The target is the Hemerythrin-like domain-containing protein from Alphaproteobacteria.

Target sequence: MTFAADLILSSNVPFIKQGHPLIAKYVDEICEELACRKPLNEILAKIDQLMEDIEPYLLCKSECQAKHNCEPHIYPHDILQRLIDLRNTLSSFGDSMPPSVAVLETRQWAQLHIFSDDIHCQHCAKVLPKQ
Starting binder sequence: MLELLKLGYIPYESKYYRDKNGNFLYLTKYLNIDEDEELWEVSIIDKDDNELSKFIIKEEDIDESVLKEIKEEYKKHGLDSDLEELR

Backbone model:
Amino acid sequence: MTFAADLILSSNVPFIKQGHPLIAKYVDEICEELACRKPLNEILAKIDQLMEDIEPYLLCKSECQAKHNCEPHIYPHDILQRLIDLRNTLSSFGDSMPPSVAVLETRQWAQLHIFSDDIHCQHCAKVLPKQ
Amino acid sequence: MLELLKLGYIPYESKYYRDKNGNFLYLTKYLNIDEDEELWEVSIIDKDDNELSKFIIKEEDIDESVLKEIKEEYKKHGLDSDLEELR
């Protein structure tokens, strides 16, 4: 079962269309490695690569927010800071953490941001009669 | 939990507790925007990665009384309820 297959929503919003599959792909790979008990340093390196690769997504999201005066109004979140927090949790406790817990935490990070973006961007990207 | 997501619940907070034997108590707070409802999903996962229990608590906050009830369920599985909060 892949995270991407169940959670990617059809959207024409550029940063969602490009960014969400990228995030889902990384999360699926990280969770697979966690479940297979791969060396922690390999998993942390993949998180570091994700941090680098999401920069275009973050820039597009920021442009969308500035253009449409949108904000994450439901709860405070900083996708990069929360990813840093995830990395720190795994670095500190990953070797003593059951793989299922680490997988759940990793998926929680992606689920929060993907679903928040869907709510946020559906309102802004459509710019059509209120829905 | 996948079923919560299908019902419109989005996870946005987690808490971890670990006992001295490596067993985990994992708590996830979910928000349903449409229903204006919050709840906690509790997972008890042993050191060998077996999920011993998973249940829902319809409370916005985990106060001392609610945590005590969660620890009793943890203890029913024969686990040491002396839990260290990690996050």

Every structure and binding outcome described here is computed by structure prediction; none has been measured in the lab.

Step 1 makes the mutations F24L, Y26W and L86M in the starting design, which serves as the baseline. On binder strand 2, F24 rests against target M97, P98 and V101, while Y26 lies along V101 and L104 and hydrogen-bonds to E105 and Q108. L86, on strand 5, touches target F93. Do the three together hurt or help binding?

Prediction: They hurt, plainly. L24 loses M97, W26 keeps a hydrogen bond to E105 but not the one to Q108, and M86 still touches F93. Binder I45 also lets go of V101. A likely reason is that leucine, smaller than phenylalanine, fills less of the greasy patch, though the mutations came together.

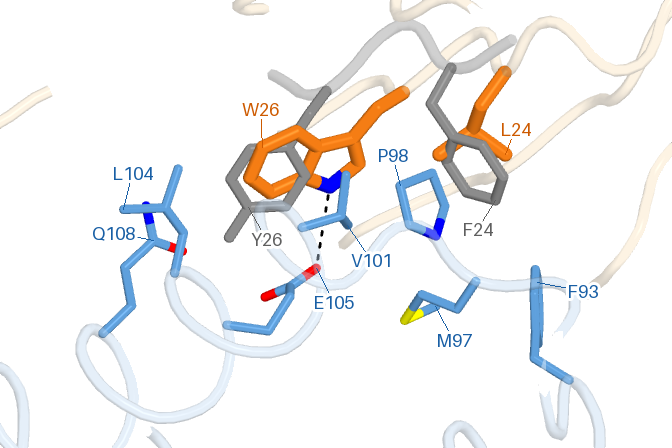
Close-up of F24L and Y26W near target M97, P98, V101, L104 and E105, with the old side chains gray, the new ones orange and the target blue. These views use one predicted model apiece and draw its polar contacts as dashes; only those that persist from model to model count as bonds in the text.

Step 2 returns to the starting design and makes F24I and I33V. F24 sits against target M97, P98 and V101; I33, in a loop, leans on target I74. Does the double variant hold on to the target more tightly?

Prediction: Seemingly not; its grip loosens greatly. The model offers no reliable placement, so new contacts can't be read. Both mutations trim greasy side chains, which may leave the target's hydrophobic surface less well covered.

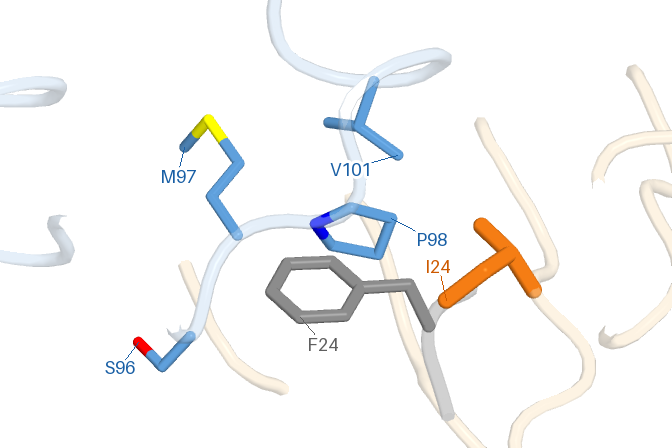
Close-up of F24I, with target S96, M97, P98 and V101.

Step 3 tries E13Y, L31Q and R87Y on the same baseline. E13, on strand 1, only grazes target Q108. L31, on strand 2, lies against target Y75, and R87, on strand 5, forms a salt bridge with target E105. Does this give the binder better affinity than the baseline is predicted to have?

Prediction: No, clearly poorer affinity. The binder shifts on the target, and none of the three new residues keeps a steady contact. Binder I10 loses F115, and I33 loses I74. Polar glutamine is probably a poor replacement for leucine beside Y75, but the shift blurs any single cause.

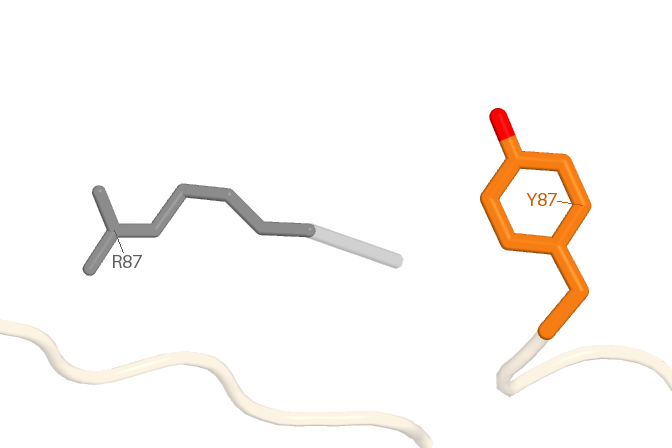
Close-up of R87Y, with the old binder laid onto the new pose and no target residue near enough to be drawn.

Step 4 makes S14I and Y26A, still in the starting design. S14, on strand 1, hydrogen-bonds to target E105. Y26 reaches the same E105 and Q108 with hydrogen bonds and also covers V101 and L104. What is the effect on the binder's predicted affinity for the target?

Prediction: Affinity decreases, by a large margin. No trustworthy pose emerges. Neither isoleucine nor alanine has a side chain that can hydrogen-bond to E105, and alanine is also far smaller than tyrosine, so lost polarity and bulk are the likely reason.

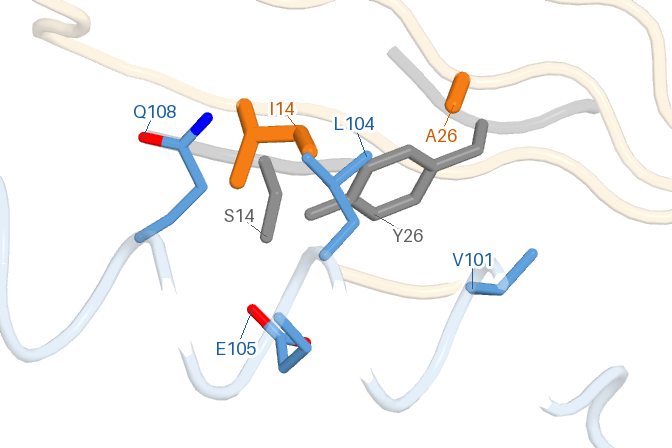
Close-up of S14I and Y26A, with target V101, L104, E105 and Q108.

Step 5 makes R18Q, I45A and D49E in the starting design. R18, on strand 1, hydrogen-bonds to target S96. I45, on strand 3, sits against P98 and V101. D49, in a loop, touches P98, P99 and S100 and hydrogen-bonds to S100, including its backbone. Is the trio expected to increase affinity?

Prediction: No; a large decrease is expected. The new contacts can't be placed with confidence. Alanine offers much less greasy surface than isoleucine, which probably contributes, but nothing here separates the three mutations.

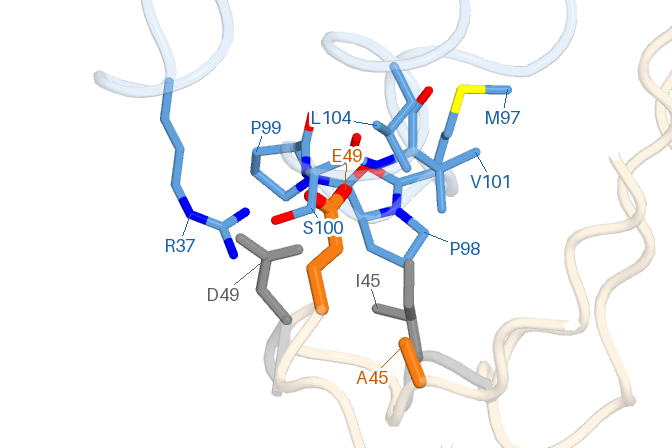
Close-up of I45A and D49E, with the variant laid onto the earlier design's pose beside target P98, P99, S100 and V101.

Step 6 makes I10W, P11F and Y26T, again in the starting design. On strand 1, I10 nestles against target L112 and F115, and P11 against Q108 and Q111. Y26 covers V101 and L104 and bonds to E105 and Q108. Do these mutations hurt or help predicted binding?

Prediction: They hurt, plainly. The modelled pose is too uncertain to show what replaces the old contacts. Two much larger side chains on strand 1 may crowd a surface that suited smaller ones, while threonine is too small to cover what tyrosine did.

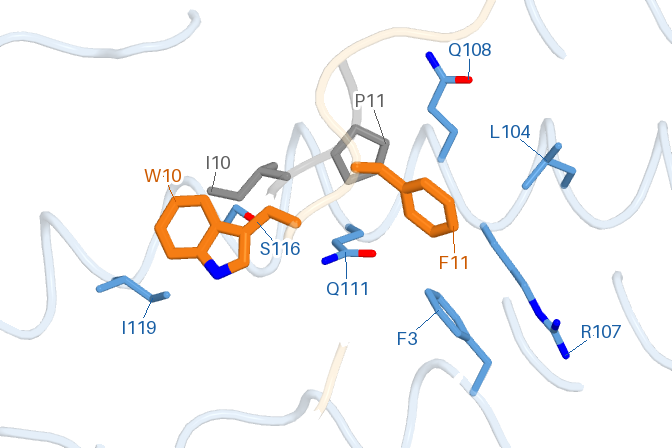
Close-up of I10W and P11F, with target L104, Q108, Q111 and I119 among the residues drawn.

Step 7 makes S43F, D49N and S53D in the starting design. S43, on strand 3, and S53, on strand 4, have no steady contact with the target. D49 touches P98, P99 and S100 and hydrogen-bonds to S100. Does this variant hold on to the target more tightly?

Prediction: Seemingly yes, by a clear margin. F43 now rests on target L104, N49 keeps all of D49's contacts, and D53 still touches nothing. The added greasy contact at L104 is a plausible reason, though the mutations weren't tested apart. All three carry forward into the new baseline.

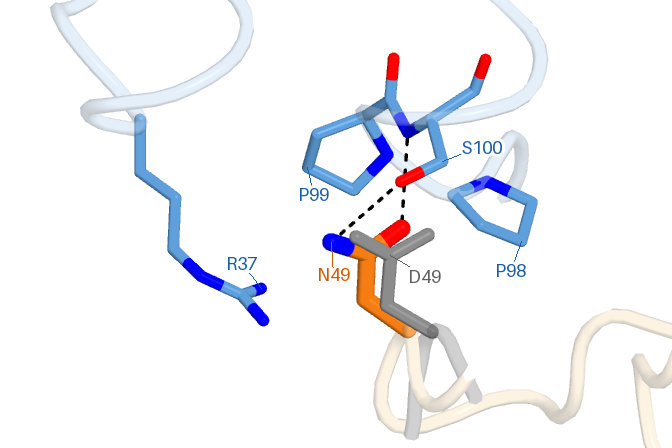
Close-up of D49N, with target R37, P98, P99 and S100.

Step 8 adds D34E, L39V and S81P to that new baseline. D34 and S81 lie in loops and L39 on strand 3, and none has a steady contact with the target. Does the variant have better predicted affinity than the baseline?

Prediction: No, about equal affinity. The replacements make no steady contact either, which fits the lack of change. The baseline stays as it is.

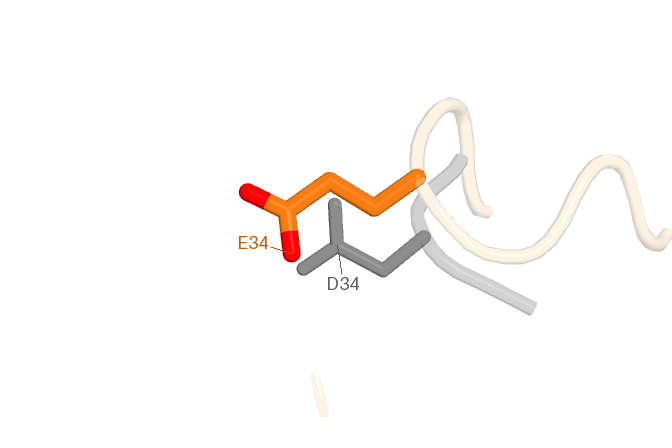
Close-up of D34E, with no target residue near enough to be drawn.

Step 9 makes Y12D, F24L and D46S. Y12, on strand 1, brushes target Q108 and L112, and D46, in a loop, brushes P98. F24 sits firmly against M97, P98 and V101. What happens to the binder's predicted affinity?

Prediction: Affinity decreases greatly. No dependable pose remains to compare. The smaller leucine at a well-packed position is a likely contributor, but the contacts can't divide the blame.

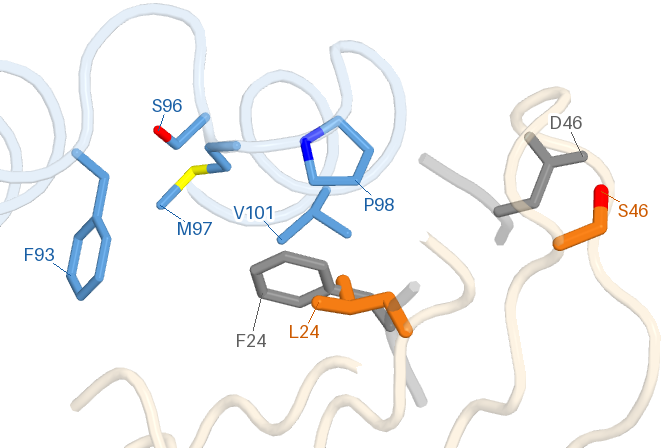
Close-up of F24L and D46S, with target F93, S96, M97, P98 and V101.

Step 10 makes Y12F and F24I in the same baseline. Y12 has only light contact with target Q108 and L112, whereas F24 is packed against M97, P98 and V101. Is this pair expected to increase affinity?

Prediction: No; a large decrease is expected. The binder's placement becomes unreliable. Y12F is a modest change at a lightly used position, so the loss of phenylalanine's aromatic bulk at 24 is the likelier cause, though not a proven one.

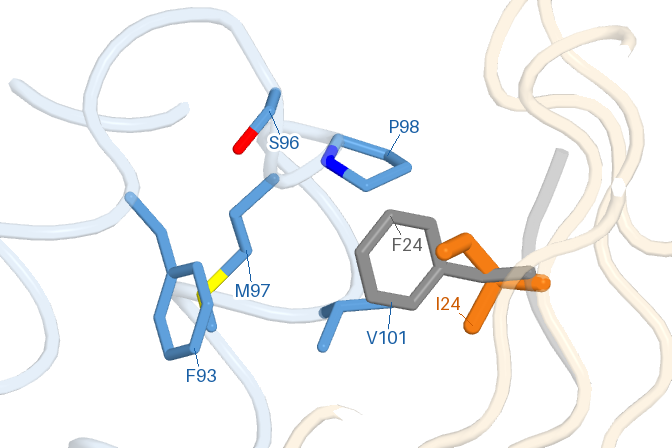
Close-up of F24I, with target F93, S96, M97, P98 and V101.

Step 11 makes D48Q and N49Y, neighbours in a loop. The backbone of D48 hydrogen-bonds to target R37. N49 touches P98, P99 and S100 and hydrogen-bonds to S100. Do these mutations hurt or help predicted binding?

Prediction: They hurt, severely. The model can't settle on a pose. Tyrosine is much bulkier than asparagine and may not fit where the small polar side chain met S100.

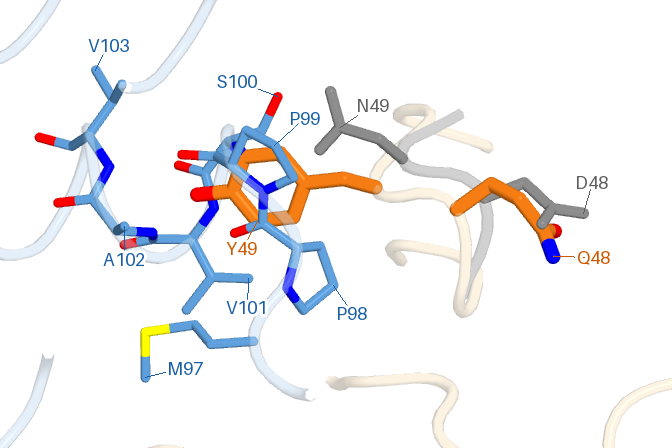
Close-up of D48Q and N49Y, with the variant laid onto the earlier design's pose beside target P98, P99, S100 and V101.

Step 12 makes L5W, F24L and F43V. L5, on helix 1, lies against target F3, L7 and Q111. F24 covers M97, P98 and V101, and F43 rests on L104. Does the variant hold on to the target more tightly?

Prediction: Seemingly not; its grip loosens greatly. Its contacts can't be read with confidence. Two phenylalanines give way to smaller side chains, which probably cover less greasy surface, while the part played by L5W stays unclear.

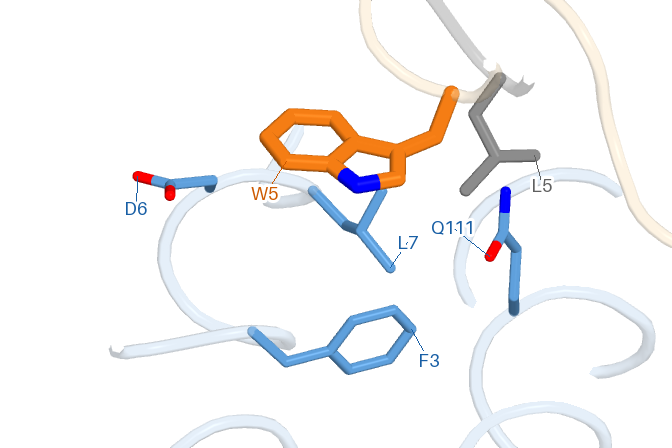
Close-up of L5W, with target F3, D6, L7 and Q111.

Step 13 makes L2I and R87K. L2, on helix 1, lightly touches target F3 and L7, and R87 forms a salt bridge with target E105. Does this give better predicted affinity than the baseline has?

Prediction: No, clearly poorer affinity. I2 has no steady contact, and K87 only skims S92 and F93, without the salt bridge. Binder I45 also loses S100 and V101. That lost packing may matter, but the contacts don't show which mutation is responsible.

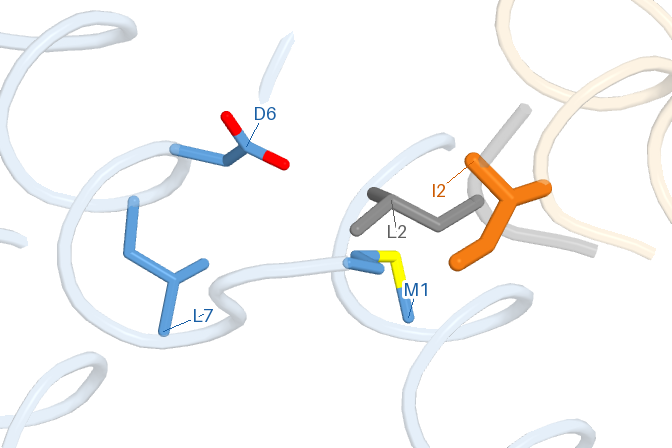
Close-up of L2I, with target M1, D6 and L7.

Step 14 makes Y16I and D46T. Y16, on strand 1, rests against target M97 and E105, and D46 brushes P98 from its loop. What is the effect on predicted affinity?

Prediction: Affinity increases, plainly. I16 touches T89, M97, V101 and E105 only lightly, and T46 still brushes P98. Elsewhere, binder I10 gains L112 and I119, and the backbone of Y12 hydrogen-bonds to R82. The smaller isoleucine may let strand 1 settle better, but the two mutations aren't separated. Both join the baseline.

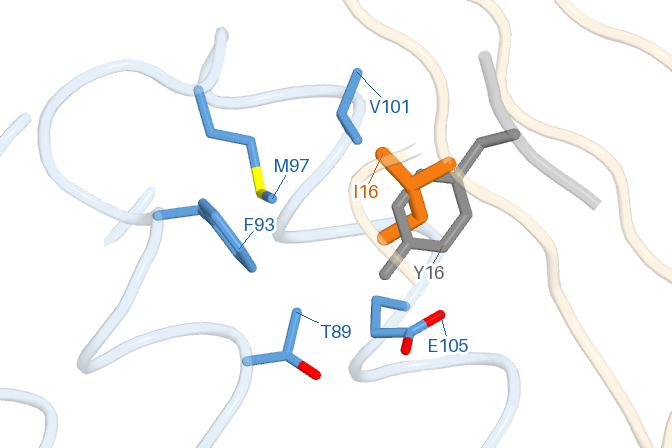
Close-up of Y16I, with target T89, F93, M97, V101 and E105.

Step 15 makes Y12E and T28I in the updated baseline. The backbone of Y12 hydrogen-bonds to target R82, and T28, on strand 2, grazes Q108. Is the pair expected to increase affinity?

Prediction: No; no change is expected. E12 lightly touches R82 and Q108, and I28 still grazes Q108. I10 loses L112 and I119, while I16 gains firmer contact with E105. Glutamate's negative charge near positive R82 may offset some of the loss.

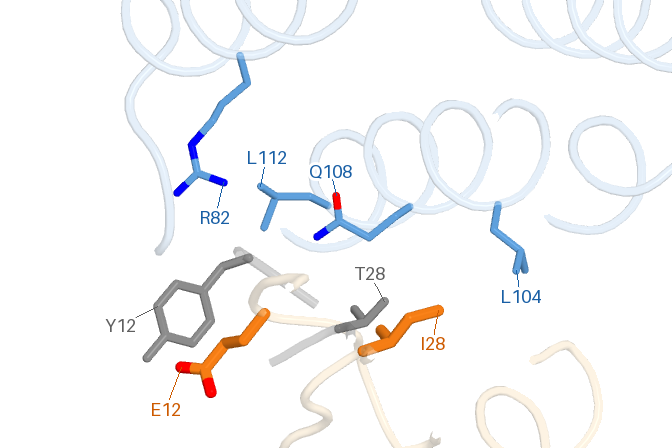
Close-up of Y12E and T28I, with target R82, L104, Q108 and L112.

Step 16 makes F43Y and R87I. F43 rests on target L104. R87 lies against T89, hydrogen-bonds to it and forms a salt bridge with E105. Do these mutations hurt or help predicted binding?

Prediction: Neither. Y43, also aromatic, keeps its contact with L104. I87 merely grazes T89 and E105, so the salt bridge is gone at no visible overall cost. The contacts don't fully explain why.

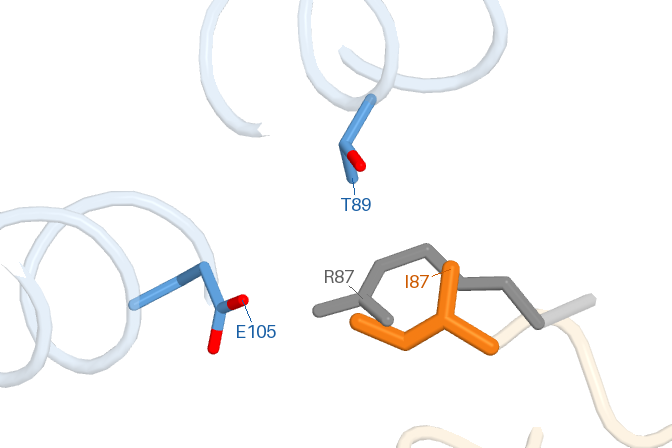
Close-up of R87I, with target T89 and E105.

The best design is therefore the baseline from step 14: the starting binder plus S43F, D49N, S53D, Y16I and D46T. It is predicted to bind far better than the start.

Final binder sequence: MLELLKLGYIPYESKIYRDKNGNFLYLTKYLNIDEDEELWEVFIITKDNNELDKFIIKEEDIDESVLKEIKEEYKKHGLDSDLEELR

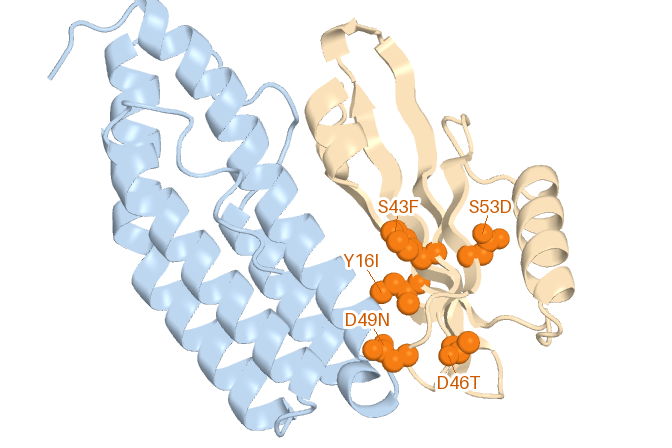
The whole final complex, with the target pale blue, the binder pale orange and the side chains that differ from the start shown as orange spheres.

What does this target want from a binder? The predictions favor a broad greasy face with a few well-placed polar contacts. Position 24 should stay phenylalanine, against M97, P98 and V101: every set containing leucine or isoleucine there loses, though always alongside other mutations. Position 26 favors tyrosine, which combines bulk with hydrogen bonding at E105; sets with tryptophan, alanine or threonine all fall. Position 43 suits an aromatic side chain on L104, either phenylalanine or tyrosine.

Position 49 favors a short polar side chain, aspartate or asparagine, at S100; glutamate and tyrosine appear only in losing sets. Leucine at 5, isoleucine at 10 and 45, and proline at 11 are best kept, as are serine at 14 and arginine at 18, though each was changed only once and never alone.

Other positions give more room. Isoleucine at 16 arrives with a gain. Glutamate is tolerated at 12, and isoleucine at 87, so the salt bridge to E105 looks dispensable, even though sets with lysine or tyrosine at 87 do worse. Above all, avoid shrinking the greasy side chains at the center or forcing bulk into the loop beside S100.